Designing a minibinder against a bulb-type lectin domain-containing protein

The target is a bulb-type lectin domain-containing protein from Burkholderiales, or possibly one domain of it. Its site consists mostly of loops, mixing acidic side chains with glycines and hydrophobic patches.

Target sequence: MSSIVIFSELGEVKIVDEPNYTFGSQDNVQRYTQEENLQPQYTPTSTHGVFLNGAPVVVFGAPGGCSSVHTHSALILNSKLFLAVGDSVVCFSLNDLKLSWASVVDEATCFGIYYESKRMALISHGELDVARLDKNGKILWSSSGADIFSEGFRLEEEYIVVTDFNQRNYRFNYETGVSV

Starting binder, 67 residues: MPYDPNDPEHRAFARQMLERARAAFPDVPDDPGARYYLLRLLRDELGPGHSVKSYLEAVLEIARAER

The two are predicted to dock like this:
């Protein structure tokens, strides 16, 4: 079972993969105070649990591709947890333990969520799309390439850089998402 | 190499992939899980040097046209 730990002003946040979690079931090994099954009309393909200071506070499920739990699956800003799960990014407030918003950011998988501090830019790395979101989860722009974005991703000072399945490199402008 | 709609082998391949996806997902063009399943199939069947995305788009277009 994969997990990551992020420290926040409200304490230790742990994100765990929960591949066998079944929403609404009394038989789950791990129980969470809240269940958030995103897009419940579809079967979730990714399920991630959240602990705050050792307490299991929420589990998220989303459809799309199978997201993993890794260093770029989540980040914390101003006591808000931003988490990539399935095809989505969620924003969960650690102060009141409530979901602030959820946004579908890719047609398949959201691989990760990133923050560029100079521009205050929240950037999602998806299998098919790179997107920038505002603080309320609105997609400011979304950009795609000739193929799936599976071979590398990084934030550089001037551009977002991604590499696709056929090793093509893309540089997206932070403000517009236009490829240069 | 991208999908070529004028190539009968490309069209036959895209239909084969759609049939496999429909066996697992009743709502292929709309279910996000079906898109992921198709991406995995296409990546495995085509490999490097092909545009997996162009084939995905072709399969989804056929699925939408047949609704």
């Amino acid at each position: 079972m994969s997990s990551i730990v992020i420290f926040s002003e409200l304490g230790e946040v742990k994100i765990v993969d929960e591949p066998n979690y079944t929403f609404g079931s009394q038989d789950n090994v791990q129980r969470y105070t809240q269940e958030e099954n995103l897009q419940p009309q579809y079967t979730p393909t990714s399920t991630h649990g959240v602990f705050l200071n050792g307490a299991p506070v929420v589990v998220f499920g989303a459809p799309g591709g199978c997201s993993s739990v890794h260093t770029h699956s989540a980040l914390i800003l101003n006591s808000k947890l931003f988490l990539a799960v399935g095809d989505s990014v969620v924003c969960f407030s650690l102060n009141d333990l409530k979901l602030s918003w959820a946004s579908v950011v890719d047609e398949a998988t959201c691989f990760g969520i990133y923050y560029e501090s100079k521009r205050m830019a929240l950037i999602s790395h998806g299998e098919l799309d790179v997107a920038r979101l505002d603080k309320n989860g609105k997609i400011l722009w979304s950009s795609s390439g000739a193929d799936i974005f599976s071979e590398g991703f990084r934030l550089e000072e001037e551009y977002i850089v991604v590499t696709d399945f056929n090793q093509r490199n893309y540089r997206f402008n932070y403000e517009t998402g236009v490829s240069v | 190499m991208p999908y070529d709609p004028n190539d009968p082998e490309h069209r036959a391949f895209a239909r084969q992939m759609l049939e496999r996806a429909r066996a697992a997902f009743p709502d292929v063009p709309d279910d996000p899980g079906a898109r992921y399943y198709l991406l995995r199939l296409l990546r495995d069947e085509l490999g490097p040097g092909h545009s997996v995305k162009s084939y995905l788009e072709a399969v989804l277009e056929i699925a939408r046209a047949e609704r």

The binder meets the site through helix 2, the start of helix 3 and the loops leading into them. All structures here are computed, and the effect of each substitution is inferred from the predicted interface rather than measured. Each variant is made from the parent, meaning the best binder so far.

1. Q: What is the predicted net effect on binding of Leu39Pro with Arg43Glu? A: A large net loss. In the parent's helix 2, Leu39 rests against target Glu127 and Arg43 against target Phe165, but the variant cannot be placed reliably. Proline may disrupt the helix, and the acidic site may repel glutamate. The parent stays.

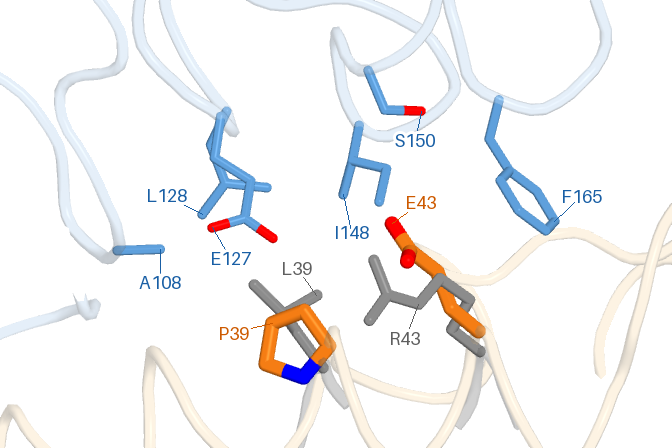
Leu39Pro and Arg43Glu, with old side chains gray and new ones orange, near target Glu127, Ile148 and Phe165 in blue. Throughout, dashed lines are the polar contacts of just the one model drawn; some don't hold up in repeat predictions, and the text doesn't count them.

2. Q: Is predicted binding worse or better with Asp31Ile, Pro32Phe and Arg35His? A: Far worse, so none is kept. The parent's Asp31 and Pro32 lie against target Tyr42 where helix 2 begins, while Arg35 grazes target Glu107. No dependable complex emerges, perhaps because phenylalanine is too bulky to replace the compact proline.

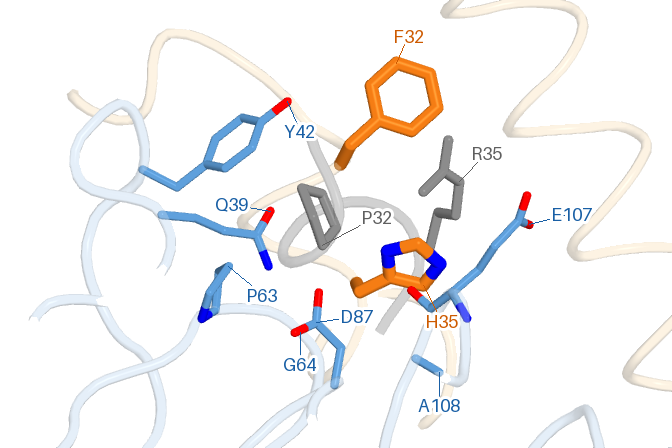
Pro32Phe and Arg35His near target Tyr42, Pro63 and Glu107.

3. Q: Compared with the parent, do Pro32Val, Lys53Met and Leu56Ile improve predicted binding? A: No, it declines sharply, and the parent stays. Binder Lys53, in helix 3, hydrogen-bonds to target Ser144 and the Gly145 backbone. Methionine lacks lysine's amino group, which may explain why the variant finds no clear position, though the other substitutions could contribute.

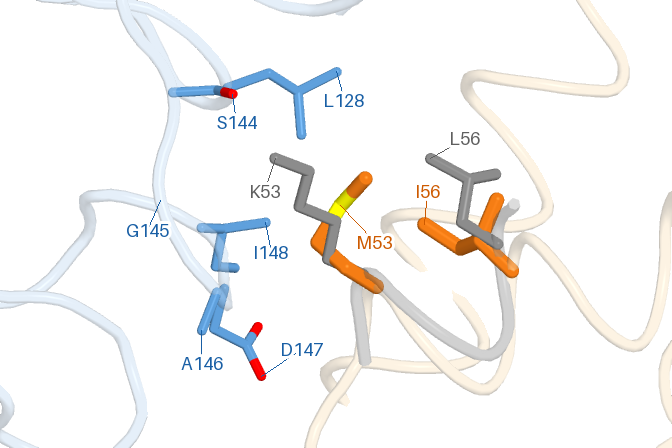
Lys53Met and Leu56Ile near target Leu128, Ser144 and Gly145.

4. Q: What net effect on binding is expected from Leu39Lys, Arg43Val and His50Asn? A: A large loss, so all are dropped. The parent's His50 bonds to target Asn166 through its backbone, which asparagine could also supply. The variant's uncertain placement may owe more to helix 2, where valine could fall short of target Phe165.

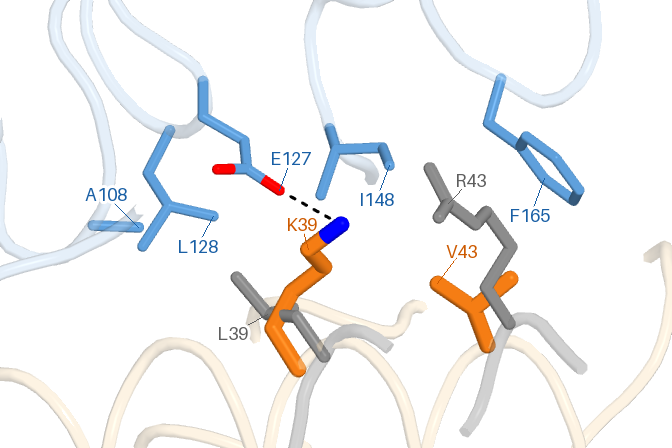
Leu39Lys and Arg43Val near target Glu127, Leu128 and Phe165.

5. Q: Is modelled binding worse or better with Tyr36Arg, Tyr55Phe and Arg67Gln? A: Far better. In helix 2, Tyr36 lies over target Gly64, Gly65 and Cys66. Arg36 still covers the glycines and adds a salt bridge to target Glu127. That charge pairing is the likeliest cause, since binder positions 55 and 67 make no lasting target contact, though indirect effects are possible. Binder Lys53 loses its hydrogen bond to target Ser144. All three substitutions carry forward.

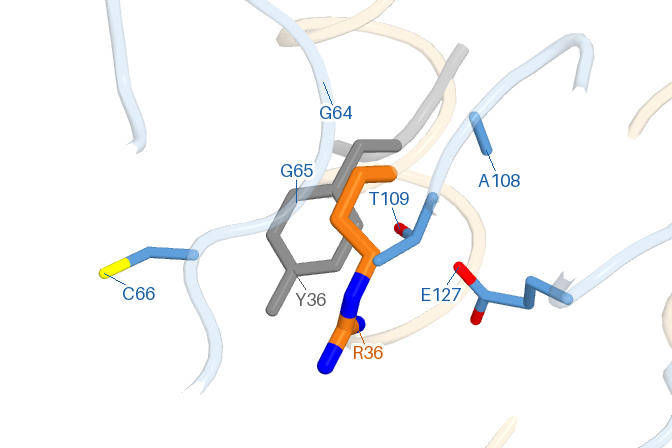
Tyr36Arg near target Gly64, Gly65 and Glu127.

6. Q: Does the version with Leu39Ile and His50Ser improve on the parent's predicted binding? A: Yes, it improves. Ile39 keeps leucine's contacts with target Glu127 and Ile148 but leaves Leu128, while Ser50 preserves the backbone bond to target Asn166. Binder Arg43 and Val52 now meet target Ile148, and binder Leu56 meets target Leu128. This suggests a snugger overall fit, although neither substitution can take sole credit. Both carry forward.

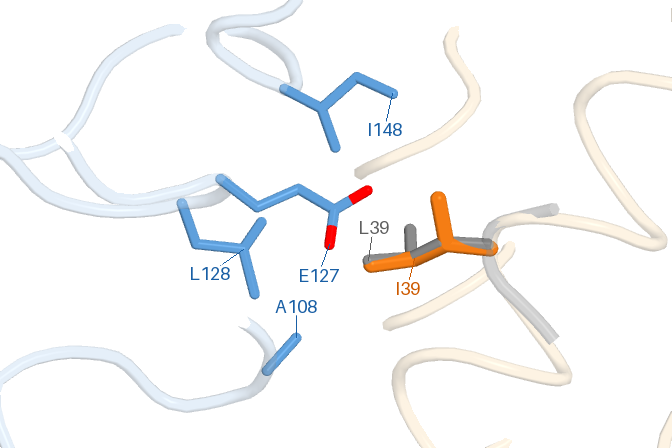
Leu39Ile near target Glu127, Leu128 and Ile148.

7. Q: What is the computed net effect on binding of Arg35Glu with Gly49Arg? A: A large loss, leaving the parent in place. Its Arg35 hydrogen-bonds to the backbone of target Glu107, and its Gly49 backbone bonds to target Asn166. The variant has no convincing bound arrangement. Glutamate may be repelled, and arginine may strain a loop suited to glycine.

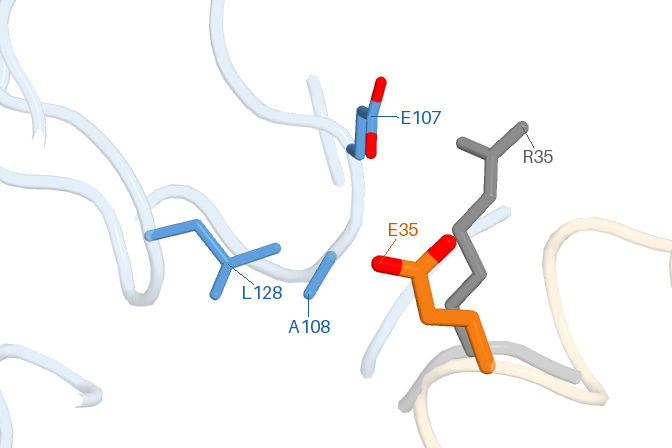
Arg35Glu near target Glu107 and Ala108.

8. Q: Is binding expected to be worse or better with Lys53Asn and Leu56Val? A: Much worse, and neither is kept. In the parent, Lys53 again reaches target Ser144, and both Lys53 and Leu56 touch target Leu128. The shorter replacements may not span those gaps, and the complex becomes uncertain.

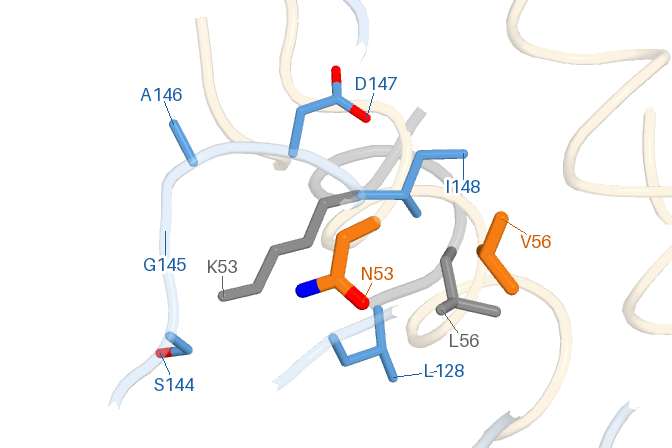
Lys53Asn and Leu56Val near target Leu128, Ser144 and Asp147.

9. Q: Do Arg35Thr, Ile39Trp and Val52Glu improve predicted binding over the parent? A: No, it falls steeply, and the parent stays. Binder Ile39 and Val52 both nestle against target Ile148, whereas the variant lacks a trustworthy fit. Tryptophan may crowd this patch, and glutamate would bring negative charge beside target Asp147.

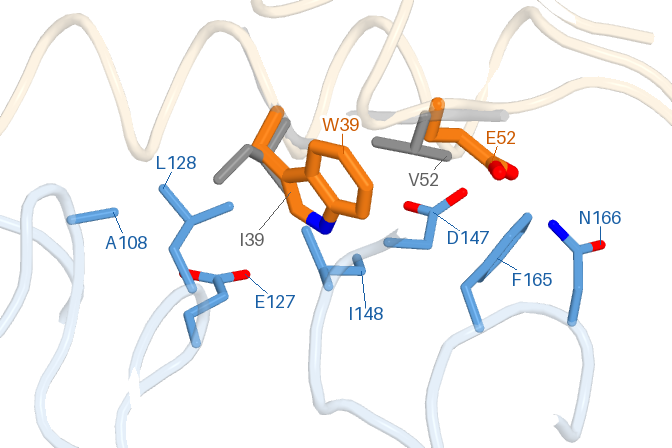
Ile39Trp and Val52Glu laid onto the parent's pose, near target Asp147, Ile148 and Phe165.

10. Q: What net change in binding is predicted for Pro32Tyr, Arg43His and Gly49Tyr? A: A large loss, so none carries forward. The parent's Arg43 lies along target Ile148 and Phe165 and forms a salt bridge with Glu151. Shorter and mostly neutral, histidine probably cannot do both jobs, though either tyrosine could also explain the unresolved complex.

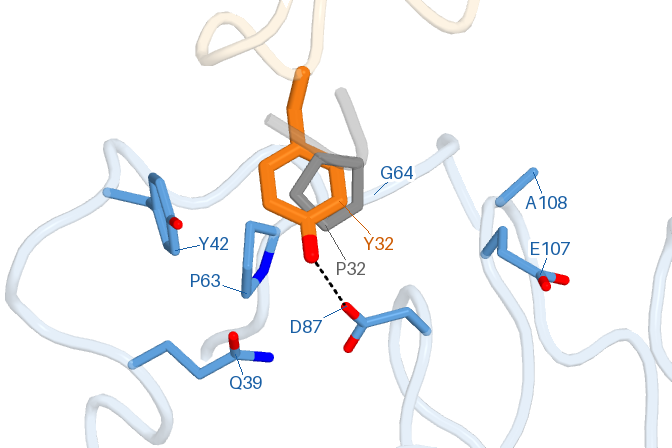
Pro32Tyr near target Tyr42, Pro63 and Asp87.

11. Q: Is predicted binding worse or better with just Pro32Tyr and Gly49Asp? A: Far worse, and both are discarded. Even with binder Arg43 intact, no reliable placement appears. Tyrosine may overfill the space where Pro32 meets target Tyr42, Pro63 and Asp87, or aspartate may disturb the loop that bonds to target Asn166.

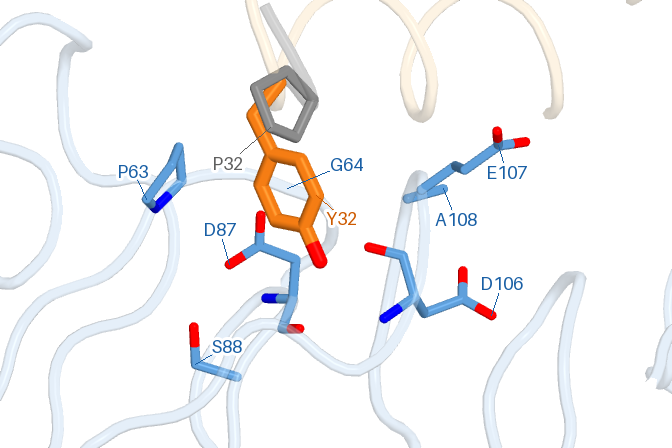
Pro32Tyr laid onto the parent's pose, near target Pro63, Asp87 and Glu107.

12. Q: Relative to the parent, do Arg36Gln, Ser50Glu and Ser51Asp improve modelled binding? A: No, it declines greatly, so the parent remains. Glutamine cannot reproduce the salt bridge to target Glu127, and aspartate replaces a serine that hydrogen-bonds to target Asp147. Lost attraction and added repulsion plausibly leave the binder without a defined position.

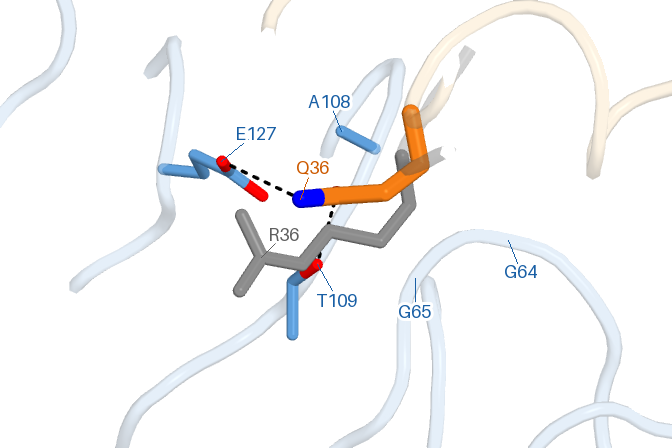
Arg36Gln near target Gly64, Gly65 and Glu127.

13. Q: What is the expected net effect on binding of Pro32Asp, Arg35Asn and Gly49Tyr? A: A large loss, and none is retained. The parent's Pro32 touches target Asp87, an unwelcoming neighbour for aspartate, and asparagine may miss target Glu107, which Arg35 reaches. The variant's structure is too uncertain to confirm either idea.

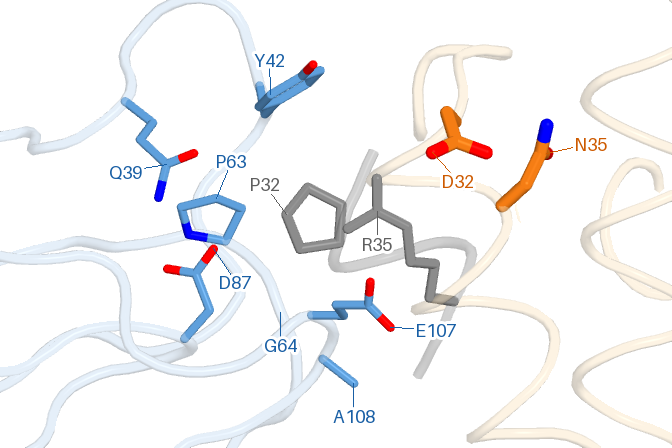
Pro32Asp and Arg35Asn laid onto the parent's pose, near target Tyr42, Asp87 and Glu107.

14. Q: Is computed binding worse or better with Asp30Tyr, Arg43Leu and Lys53Leu? A: Far worse, so the parent stands. Its Asp30 bonds to target Tyr42 through the backbone, but Arg43 and Lys53 offer charged tips to target Glu151 and Ser144. Leucine cannot replace those polar contacts, which may be why no credible complex forms.

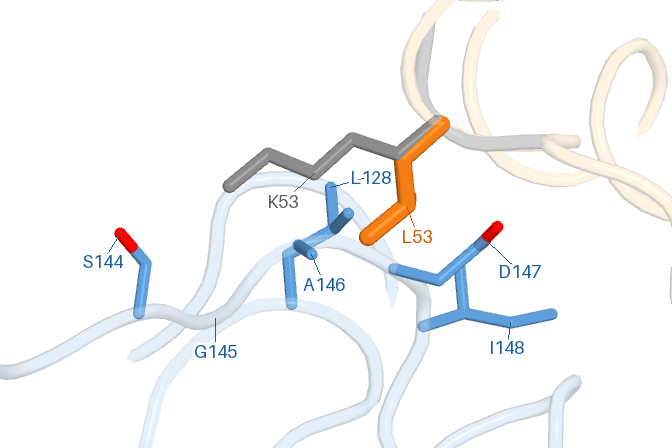
Lys53Leu laid onto the parent's pose, near target Ser144, Gly145 and Asp147.

15. Q: Does the Arg36Met and Leu56Met version improve predicted binding? A: No, it drops sharply, and neither is kept. Met36 still covers target Gly64 and Gly65, and Met56 still touches target Leu128. The salt bridge to target Glu127 disappears, however, as does binder Pro32's contact with target Asp87. This suggests that position 36 needs charge as well as packing.

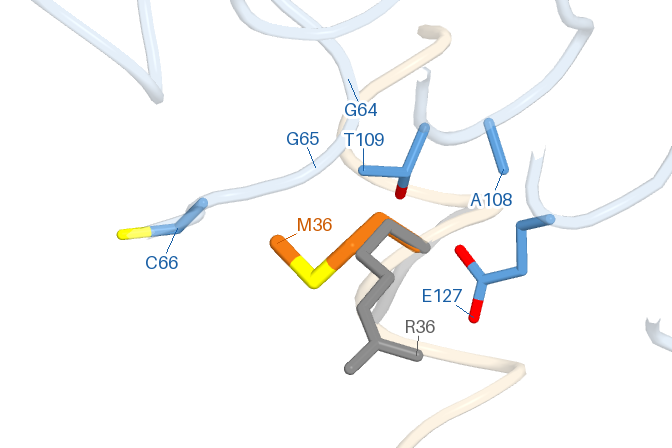
Arg36Met near target Gly64, Gly65 and Glu127.

The best design is variant 6, which carries Tyr36Arg, Leu39Ile, His50Ser, Tyr55Phe and Arg67Gln. Its interface is modelled with confidence, and its predicted binding is far better than the starting binder's.

Final sequence: MPYDPNDPEHRAFARQMLERARAAFPDVPDDPGARRYLIRLLRDELGPGSSVKSFLEAVLEIARAEQ

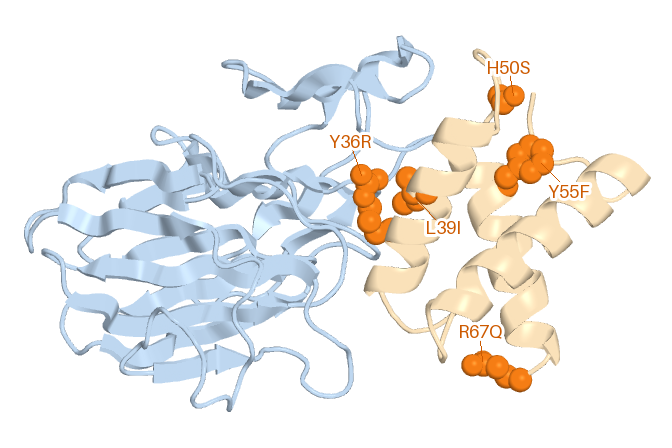
The final complex, with the target pale blue, the binder pale orange and side chains that differ from the start as orange spheres.

The predictions favor long, positively charged side chains around a compact hydrophobic centre, although no substitution is tested alone. Binder Arg36 pairs with target Glu127, the best-supported preference, and Arg43 with target Glu151. Binder Arg35 bonds to the backbone of target Glu107, and Lys53 to target Ser144 and Gly145. Between them, the binder's aliphatic Ile39, Val52 and Leu56 cover target Leu128, Ile148 and Phe165.

At the edges, the predictions favor small binder residues: Pro32 against target Tyr42 and Pro63, and Gly49, Ser50 and Ser51 for hydrogen bonds to target Asn166 and Asp147. They argue against adding acids at the interface, removing its positive charges, placing bulky rings at binder positions 32, 39 or 49, or putting proline in the middle of helix 2.